Binding a charged site on an OmpA family protein

A site rich in arginine and lysine invites a binder to bring carboxylates. The difficulty is that this site, on an OmpA family protein from Saprospirales, also has acidic residues of its own, along with loops that offer small side chains and bare backbone. Every polar group that gives up water on binding needs a suitable partner.

The target sequence, possibly one domain of the protein, is: MSKPTWPASNSGCPEIKDQDKDGVEDANDPCPTVAGKFNGCPDTDGDGIADNLDKCPNTPGVAANKGCPEIKVEDKKVLDVAMRAVQFETATSTITKASYKNLDAVVSVLNKYPEMMVSIEGNTDNVGEPDRNQKLSERRAKACMDYLISKKIAANRLSSKGNGENNPIGDNKTKEGRQQNRRTEFNPIWR

The starting design, a helical minibinder of 82 residues, is: DREKEIIKIAKKFLESDEAKKNKKEILENAIKGNYSPETVNGFLKKAGLPELKNKEDTLFYFFLIYDALDDDDTYEALLKLQ

Modelled complex:
């Protein structure tokens, strides 16, 4: 008659797989090869969010932003000011000299948040041909991206696209609305 | 080159009394899509400026004017170009 399996198994206890020896079995450990205090995972940046749950594991952040930092109001304002203030020489993609200070401020924000990426999006009003507006917005976004790269922002942190006239935020029937639509957005993205 | 020459014509027009006098009409034409070479060269002729011979040049010129007339910052930037 065979012995009950679990008392005999307990005297010869099956090997519990715990590769990183942090007290959490591999089957239950989201980070089985890296020891850590947070259910078997490390907290590299020390923000109380384990790396497997932390979208920004190397930069302290908040739970409300999946472990990424919330961009401070002043830094968001820099991006918003750049959207309104960055200008191009008429009918071109050449950035005006007056606009470089706003782009330099964007560089400073990007350096402050090293895991932040930015999508640079060109936009036009609805006057003229849609194809012209699409190409113009693409070239203008690219020019801003190239400037940021020239200021040592890694190219893999940046993307550029043109929206042409297709993303209005103002009423194209008014001068003020058309001016609002003629903008370059600097949209923060985490990973 | 050709773009620089068209920019010079645009600056002269924007500095003219004809630009102020016709600003509203030019903006309305742009919004309505009324920028044929005949229309564009009509404004140039009234200002005593050289007519543009092809459609590509007239469109480039016209949208230089439109951008400057519909945006005060763009107007100032264009006038400061060398």
């Amino acid at each position: 008659m065979s012995k009950p399996t679990w008392p005999a198994s307990n005297s010869g206890c099956p090997e519990i797989k715990d590769q990183d020896k942090d007290g959490v079995e591999d089957a239950n450990d989201p980070c089985p090869t890296v020891a850590g205090k947070f259910n078997g995972c490390p907290d590299t940046d020390g923000d109380g969010i384990a790396d497997n749950l932390d979208k920004c594991p190397n930069t302290p952040g908040v739970a409300a932003n999946k472990g990424c930092p919330e961009i401070k109001v002043e830094d968001k304002k820099v991006l918003d000011v750049a959207m309104r203030a960055v200008q191009f020489e008429t009918a071109t993609s050449t950035i005006t000299k007056a606009s470089y200070k706003n782009l330099d401020a964007v560089v400073s924000v990007l350096n402050k948040y090293p895991e932040m990426m930015v999508s640079i999006e060109g936009n036009t009003d609805n006057v003229g041909e849609p194809d012209r507006n699409q190409k113009l917005s693409e070239r203008r976004a690219k020019a801003c991206m190239d400037y940021l790269i020239s200021k040592k922002i890694a190219a893999n942190r940046l993307s550029s696209k043109g929206n042409g006239e297709n993303n209005p935020i103002g009423d194209n029937k008014t001068k003020e609305g058309r001016q609002q639509n003629r903008r370059t957005e600097f949209n923060p993205i985490w990973r | 080159d050709r773009e620089k020459e068209i920019i010079k014509i645009a600056k002269k027009f924007l500095e003219s009394d004809e630009a102020k006098k016709n600003k509203k009409e030019i903006l309305e034409n742009a919004i309505k899509g009324n920028y044929s070479p005949e229309t564009v060269n009509g404004f140039l002729k009234k200002a005593g400026l050289p007519e543009l011979k092809n459609k590509e040049d007239t469109l480039f010129y016209f949208f230089l004017i439109y951008d400057a007339l519909d945006d005060d910052d763009t107007y100032e930037a264009l006038l400061k170009l060398q």

All structures and outcomes here are model-based predictions, with no experimental test behind them. Mutations are always in the binder, and each mutant is built on and compared with the reference, the best design so far.

We begin with D72E, in binder helix 5, where the aspartate forms a salt bridge with target K175. The mutant is predicted to associate about as readily as the reference, which stays the starting design. Glutamate makes the same bridge, so the flexible lysine probably accommodates the extra methylene.

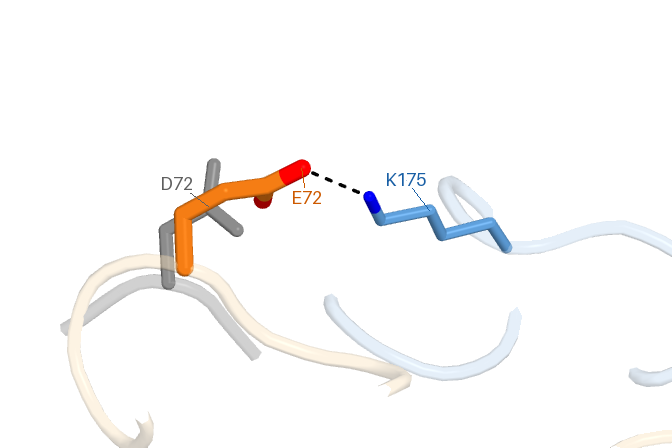
D72E beside target K175, with the old side chain gray, the new one orange and target residues blue. Throughout, dashed lines are the polar contacts of just the one model drawn; the text counts only contacts that most of the models share.

D72P replaces the same bridging aspartate with proline. Predicted binding worsens greatly, and no reliable bound arrangement emerges. Proline lacks both the charge and a backbone NH, so it may disturb the helix as well as forfeit the bridge.

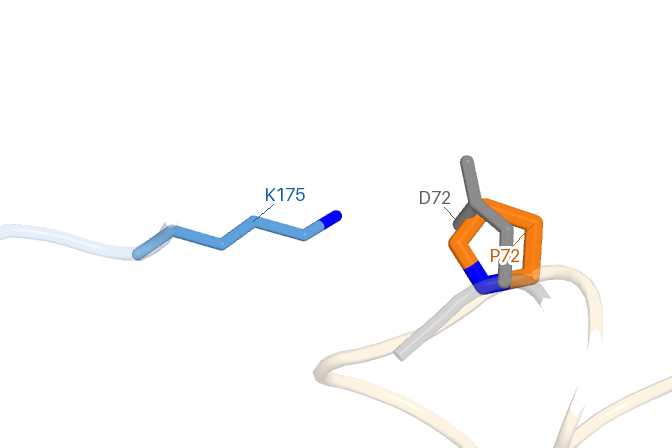
D72P, shown with target K175.

D72S puts a small, neutral hydroxyl in place of the carboxylate that meets target K175. The complex is likely looser than with the reference, though the loss is smaller than with proline. The binder's placement is again uncertain. Together these substitutions suggest that position 72 prefers an acid.

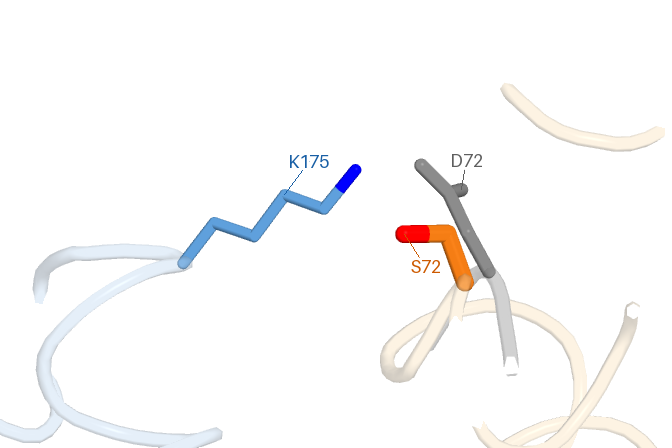
D72S, shown with target K175.

L64E and D70K come together in helix 4. L64 rests against target T90 and A91, while D70 forms salt bridges with target R178 and R182 and lies near target D125, a like charge. Should the pair be adopted, the target is expected to be held far more weakly. No dependable complex is modelled. Burying a carboxylate and pointing lysine at arginines could each be costly, and we cannot separate the two.

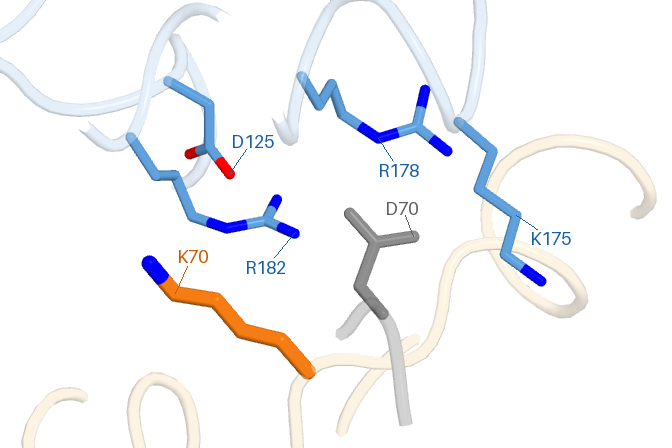
D70K, shown with target D125, K175, R178 and R182.

D70H alone changes the aspartate that pairs with target R178 and R182. This variant is predicted to associate far less readily than the reference, and it finds no convincing position on the target. Histidine is bulkier and mostly neutral, so any relief from repulsion by target D125 appears to be outweighed by losing the salt bridges.

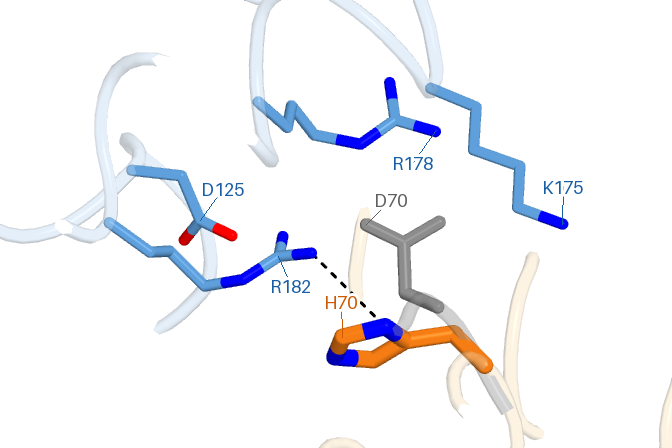
D70H, shown with target D125, K175, R178 and R182.

D71G and L78A shorten two peripheral residues. D71, in the loop after helix 4, grazes target Q87, K175, Q179 and R182, and L78 in helix 5 grazes target T90. Predicted binding holds, and the reference is unchanged. A78 loses touch, while binder I31 and L81 settle against target R178 and T90. Several polar contacts lapse, including the bridge from binder D72 to target K175. Gains may be offsetting losses, and that bridge seems dispensable in this setting.

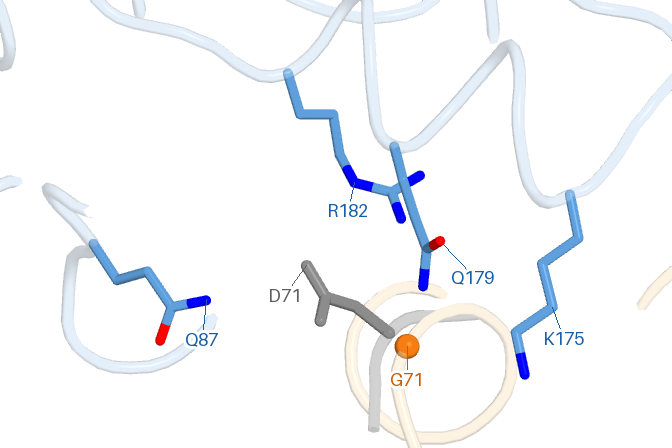
D71G, shown with target Q87, K175, Q179 and R182.

T74S and L81K both lie in helix 5, where T74 sits against target T90 and L81 only brushes target E89. The complex is likely tighter, and this mutant becomes the reference. Neither new residue keeps a steady contact, although binder I31 now leans on target R178 and binder D67 eases away from target T90. Lysine near a glutamate is electrostatically reasonable, but the contacts do not explain the gain or assign it to either mutation.

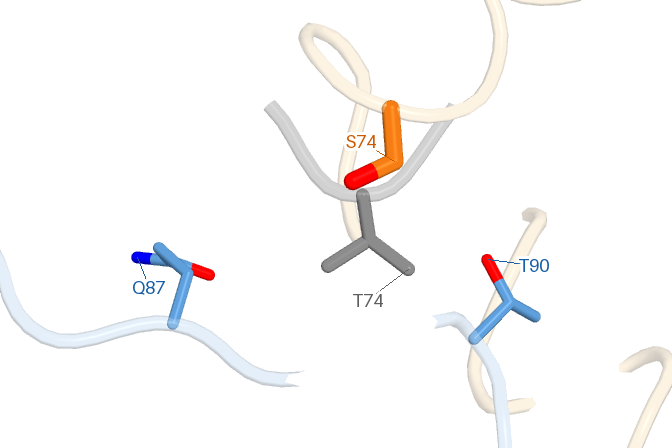
T74S, shown with target Q87 and T90.

A30G removes a methyl group in helix 2 that lightly touches target V127. With it, the model expects the target to be held far more weakly and gives no trustworthy placement. So faint a contact hardly accounts for this. Glycine may instead destabilize the helix or leave a gap within the binder.

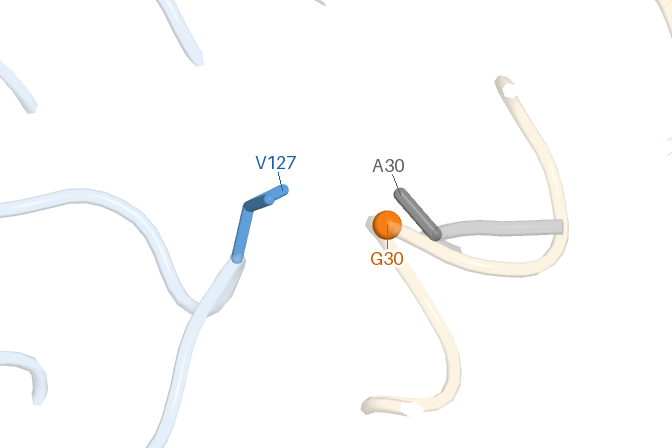
A30G, shown with target V127.

A30F and Y66F enlarge that alanine near target V127 and remove a hydroxyl from helix 4. Y66 hydrogen-bonds to target D125 and R178 and lies against target D125 and V127. The variant is predicted to associate less readily than the reference. F30 still only skims target V127, while F66 keeps that contact but loses the hydrogen bonds. Binder F63 also slips off the valine. The missing hydroxyl is a plausible cause, but so is crowding at position 30.

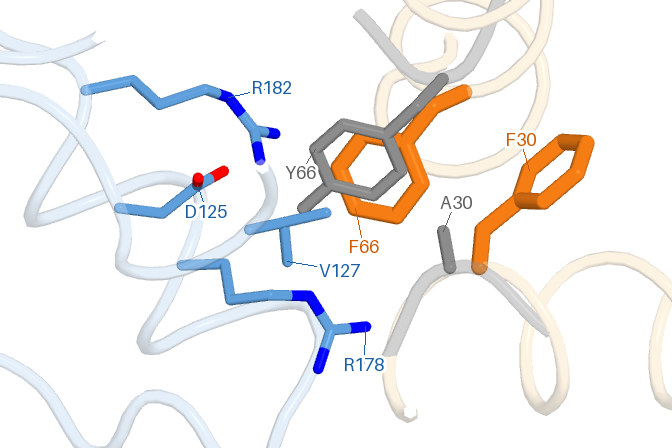
Y66F and A30F, shown with target D125, V127, R178 and R182.

A68R and D70W bring large side chains into helix 4, where A68 just reaches target T90 and D70 bridges to target R178 and R182. Computed binding worsens sharply, with no well-defined complex. The added arginine may contribute, but every mutant that replaces D70 has fared very poorly, consistent with a need for its negative charge.

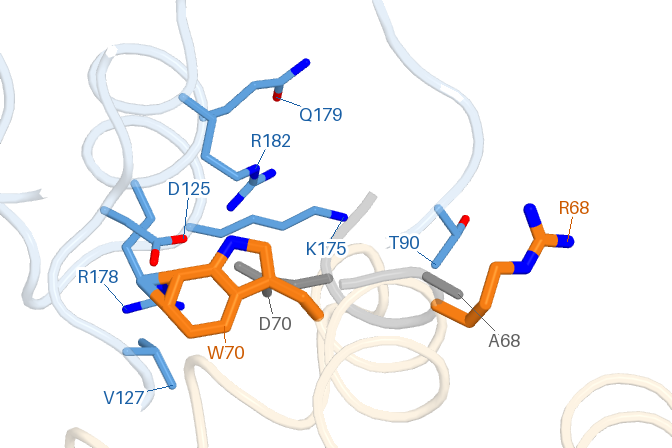
D70W and A68R, shown with target T90, D125, V127, K175, R178, Q179 and R182.

D71Y changes the loop aspartate that makes glancing contact with target Q87, Q179 and R182. The complex is likely looser than with the reference. The tyrosine does lie against target R182, but an added contact need not be a gain. Since glycine was tolerated here alongside L78A, bulk is a likelier problem than lost charge alone.

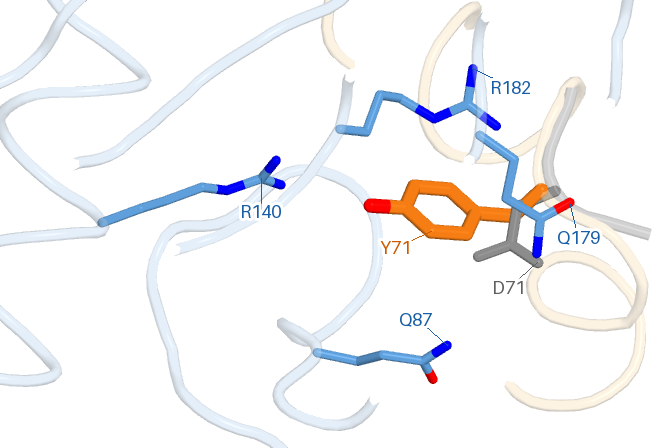
D71Y, shown with target Q87, R140, Q179 and R182.

F63Y adds a hydroxyl to a helix 4 ring that covers target V127, G128 and R132. Should it be adopted, the target is expected to be held far more tightly, so this becomes the reference. The ring leaves target V127 but stays on G128 and R132, and it now hydrogen-bonds to the backbone of target E129. Binder Y35 gains packing against that glutamate, and binder D67 and S74 engage target T90. The hydroxyl probably satisfies an available backbone group while preserving a flat surface that suits glycine and arginine.

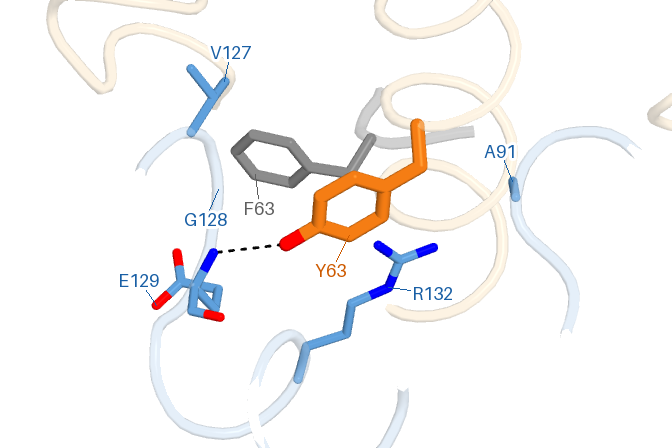
F63Y, shown with target A91, V127, G128, E129 and R132.

F60E and F62M replace two aromatic residues in helix 4. F60 has no lasting target contact, and F62 lightly meets target V127 and G128. This variant is predicted to associate far less readily than the reference. Neither new side chain engages the target steadily, and binder Y35 loses its hold on target E129, although binder D67 gains a bridge to target R132. One or both rings may support the fold that positions the contact residues.

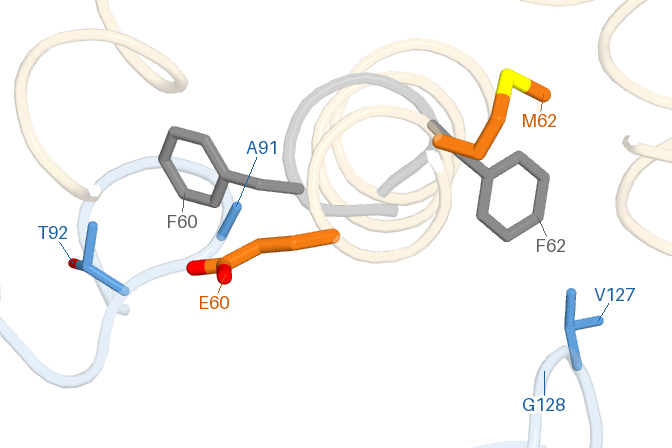
F62M and F60E, shown with target A91, T92, V127 and G128.

I31E and D71T alter the helix 2 isoleucine that leans on target R178 and the loop aspartate at the fringe of target Q179 and R182. Predicted binding worsens greatly. E31 forms a salt bridge with target R178 and T71 stays peripheral, but binder Y66 loses a hydrogen bond to target R182, and binder Y35 and S74 also lose contacts. The bridge may not repay the loss of nonpolar packing, though the threonine could share the blame.

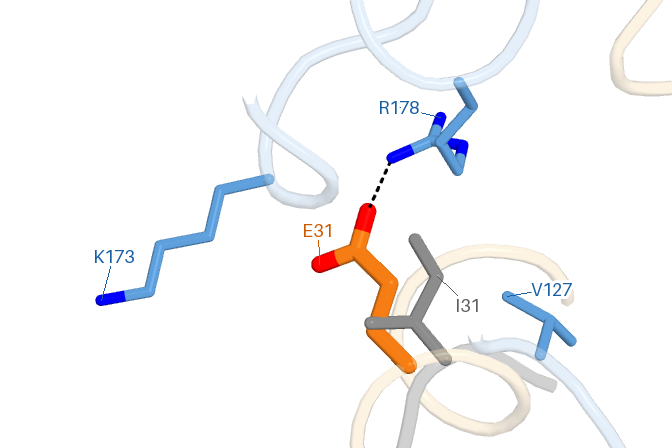
I31E, shown with target V127, K173 and R178.

L59D puts a charge in helix 4, at a leucine with no persistent target contact. The complex is likely looser than with the reference. The aspartate finds no steady partner either, so the contacts offer no explanation. Its low helix propensity, or the loss of leucine's packing within the binder, may be responsible.

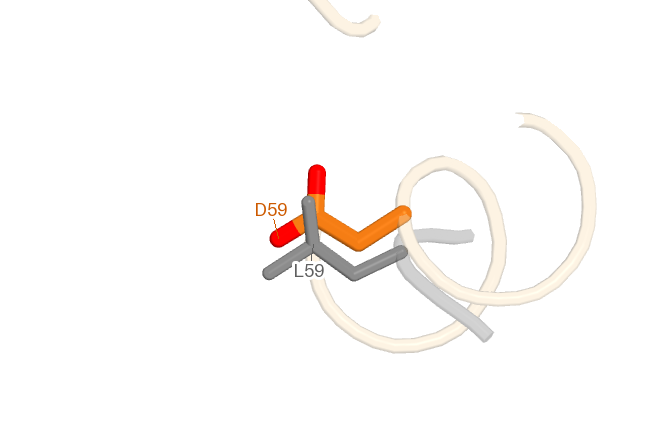
L59D, with no target residue close enough to be drawn.

L64M and S74T change the leucine against target T90 and A91 and the serine that shares a backbone hydrogen bond with target T90. With both, the target is expected to be held about equally tightly, and the reference stands. M64 keeps only the contact with target T90, and T74 trades the hydrogen bond for packing against the same residue. Similar side chains seem acceptable here, although opposing effects could cancel.

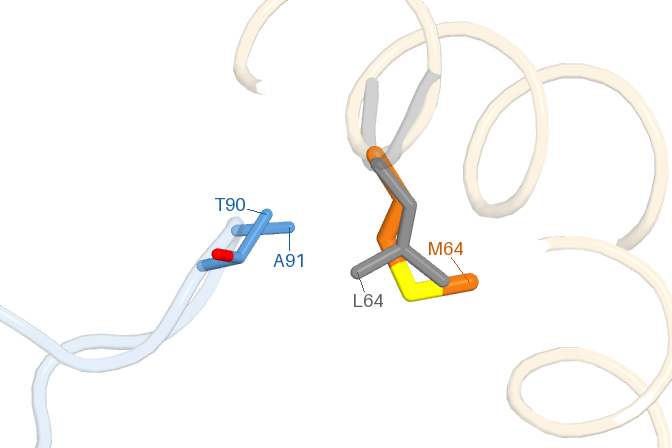
L64M, shown with target T90 and A91.

D67E lengthens a helix 4 acid that lies against target T90 and hydrogen-bonds to the backbone of target A91. The variant is predicted to associate more readily and becomes the reference. Glutamate keeps the hydrogen bond, shifts its packing to target A91 and forms a salt bridge with target R140. Binder D71 also bridges to target R182, and binder L78 meets target T90. Unlike at position 72, the extra methylene brings a new partner within reach, which probably explains the gain.

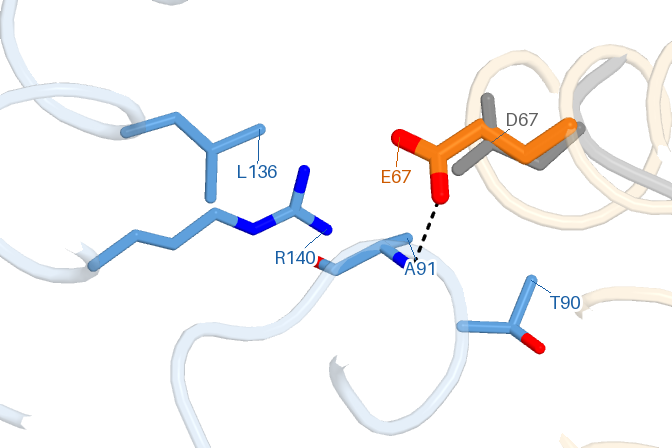
D67E, shown with target T90, A91, L136 and R140.

T39I makes a helix 3 residue more hydrophobic, at a position with no regular target contact. Predicted binding holds, and the reference is retained. Isoleucine stays clear of the target too, and its similar branched shape presumably disturbs little.

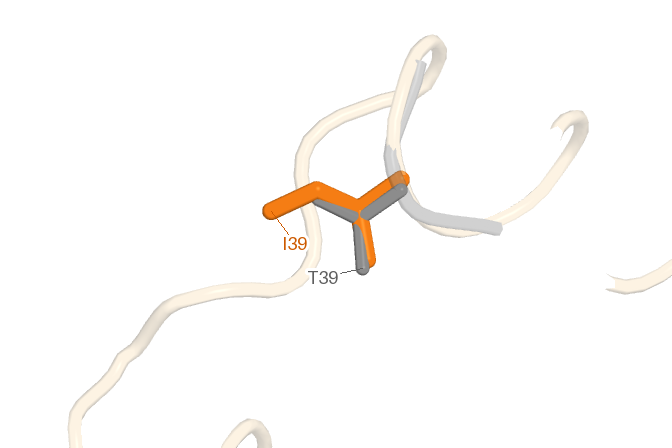
T39I, with no target residue close enough to be drawn.

The best design overall carries T74S, L81K, F63Y and D67E, and it is predicted to bind far better than the starting design.

Its sequence is: DREKEIIKIAKKFLESDEAKKNKKEILENAIKGNYSPETVNGFLKKAGLPELKNKEDTLFYFYLIYEALDDDDSYEALLKKQ

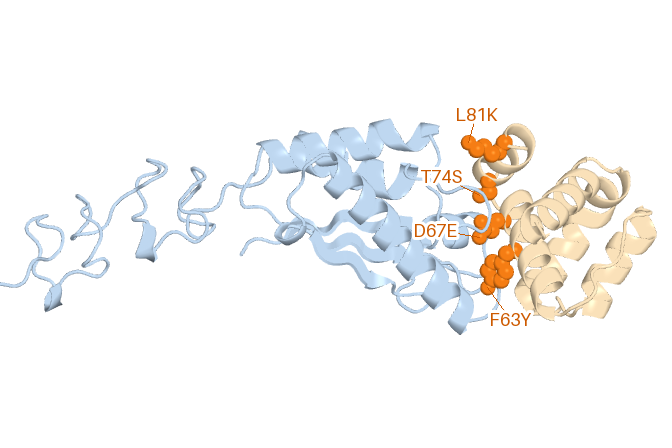
The whole final complex, with the target pale blue, the binder pale orange and the side chains that differ from the start as orange spheres.

The predictions favor a binder that meets this target mainly through helix 4, with acids placed to reach particular arginines. They favor aspartate at binder position 70 for target R178 and R182, and glutamate at 67 for target R140 and the A91 backbone. Tyrosine at 63 covers target G128 and R132 and, in the final model, hydrogen-bonds to target N133 and the E129 backbone. Tyrosine at 66 supplies polar contacts to target D125 and R182, though its hydroxyl is never tested alone.

Around this center, the models support a nonpolar side chain at binder position 64 against target T90 and A91, isoleucine at 31 against target R178, and tyrosine at 35 against target G128 and E129. Serine or threonine suits position 74 beside target T90, and binder K81 ends up paired with target E89. An acid is preferred at 72, even though its bridge is absent from the final model.

The predictions argue against replacing binder D70, putting glycine at 30 or proline at 72, and adding a bulky ring at 71. They also caution against exchanging the hydrophobic residues at 31, 59, 60 and 64 for acids, although only L59D is tested alone. On this basic surface, added negative charge does not help by itself, and the favored carboxylates are those that reach a partner while leaving the binder's packing intact.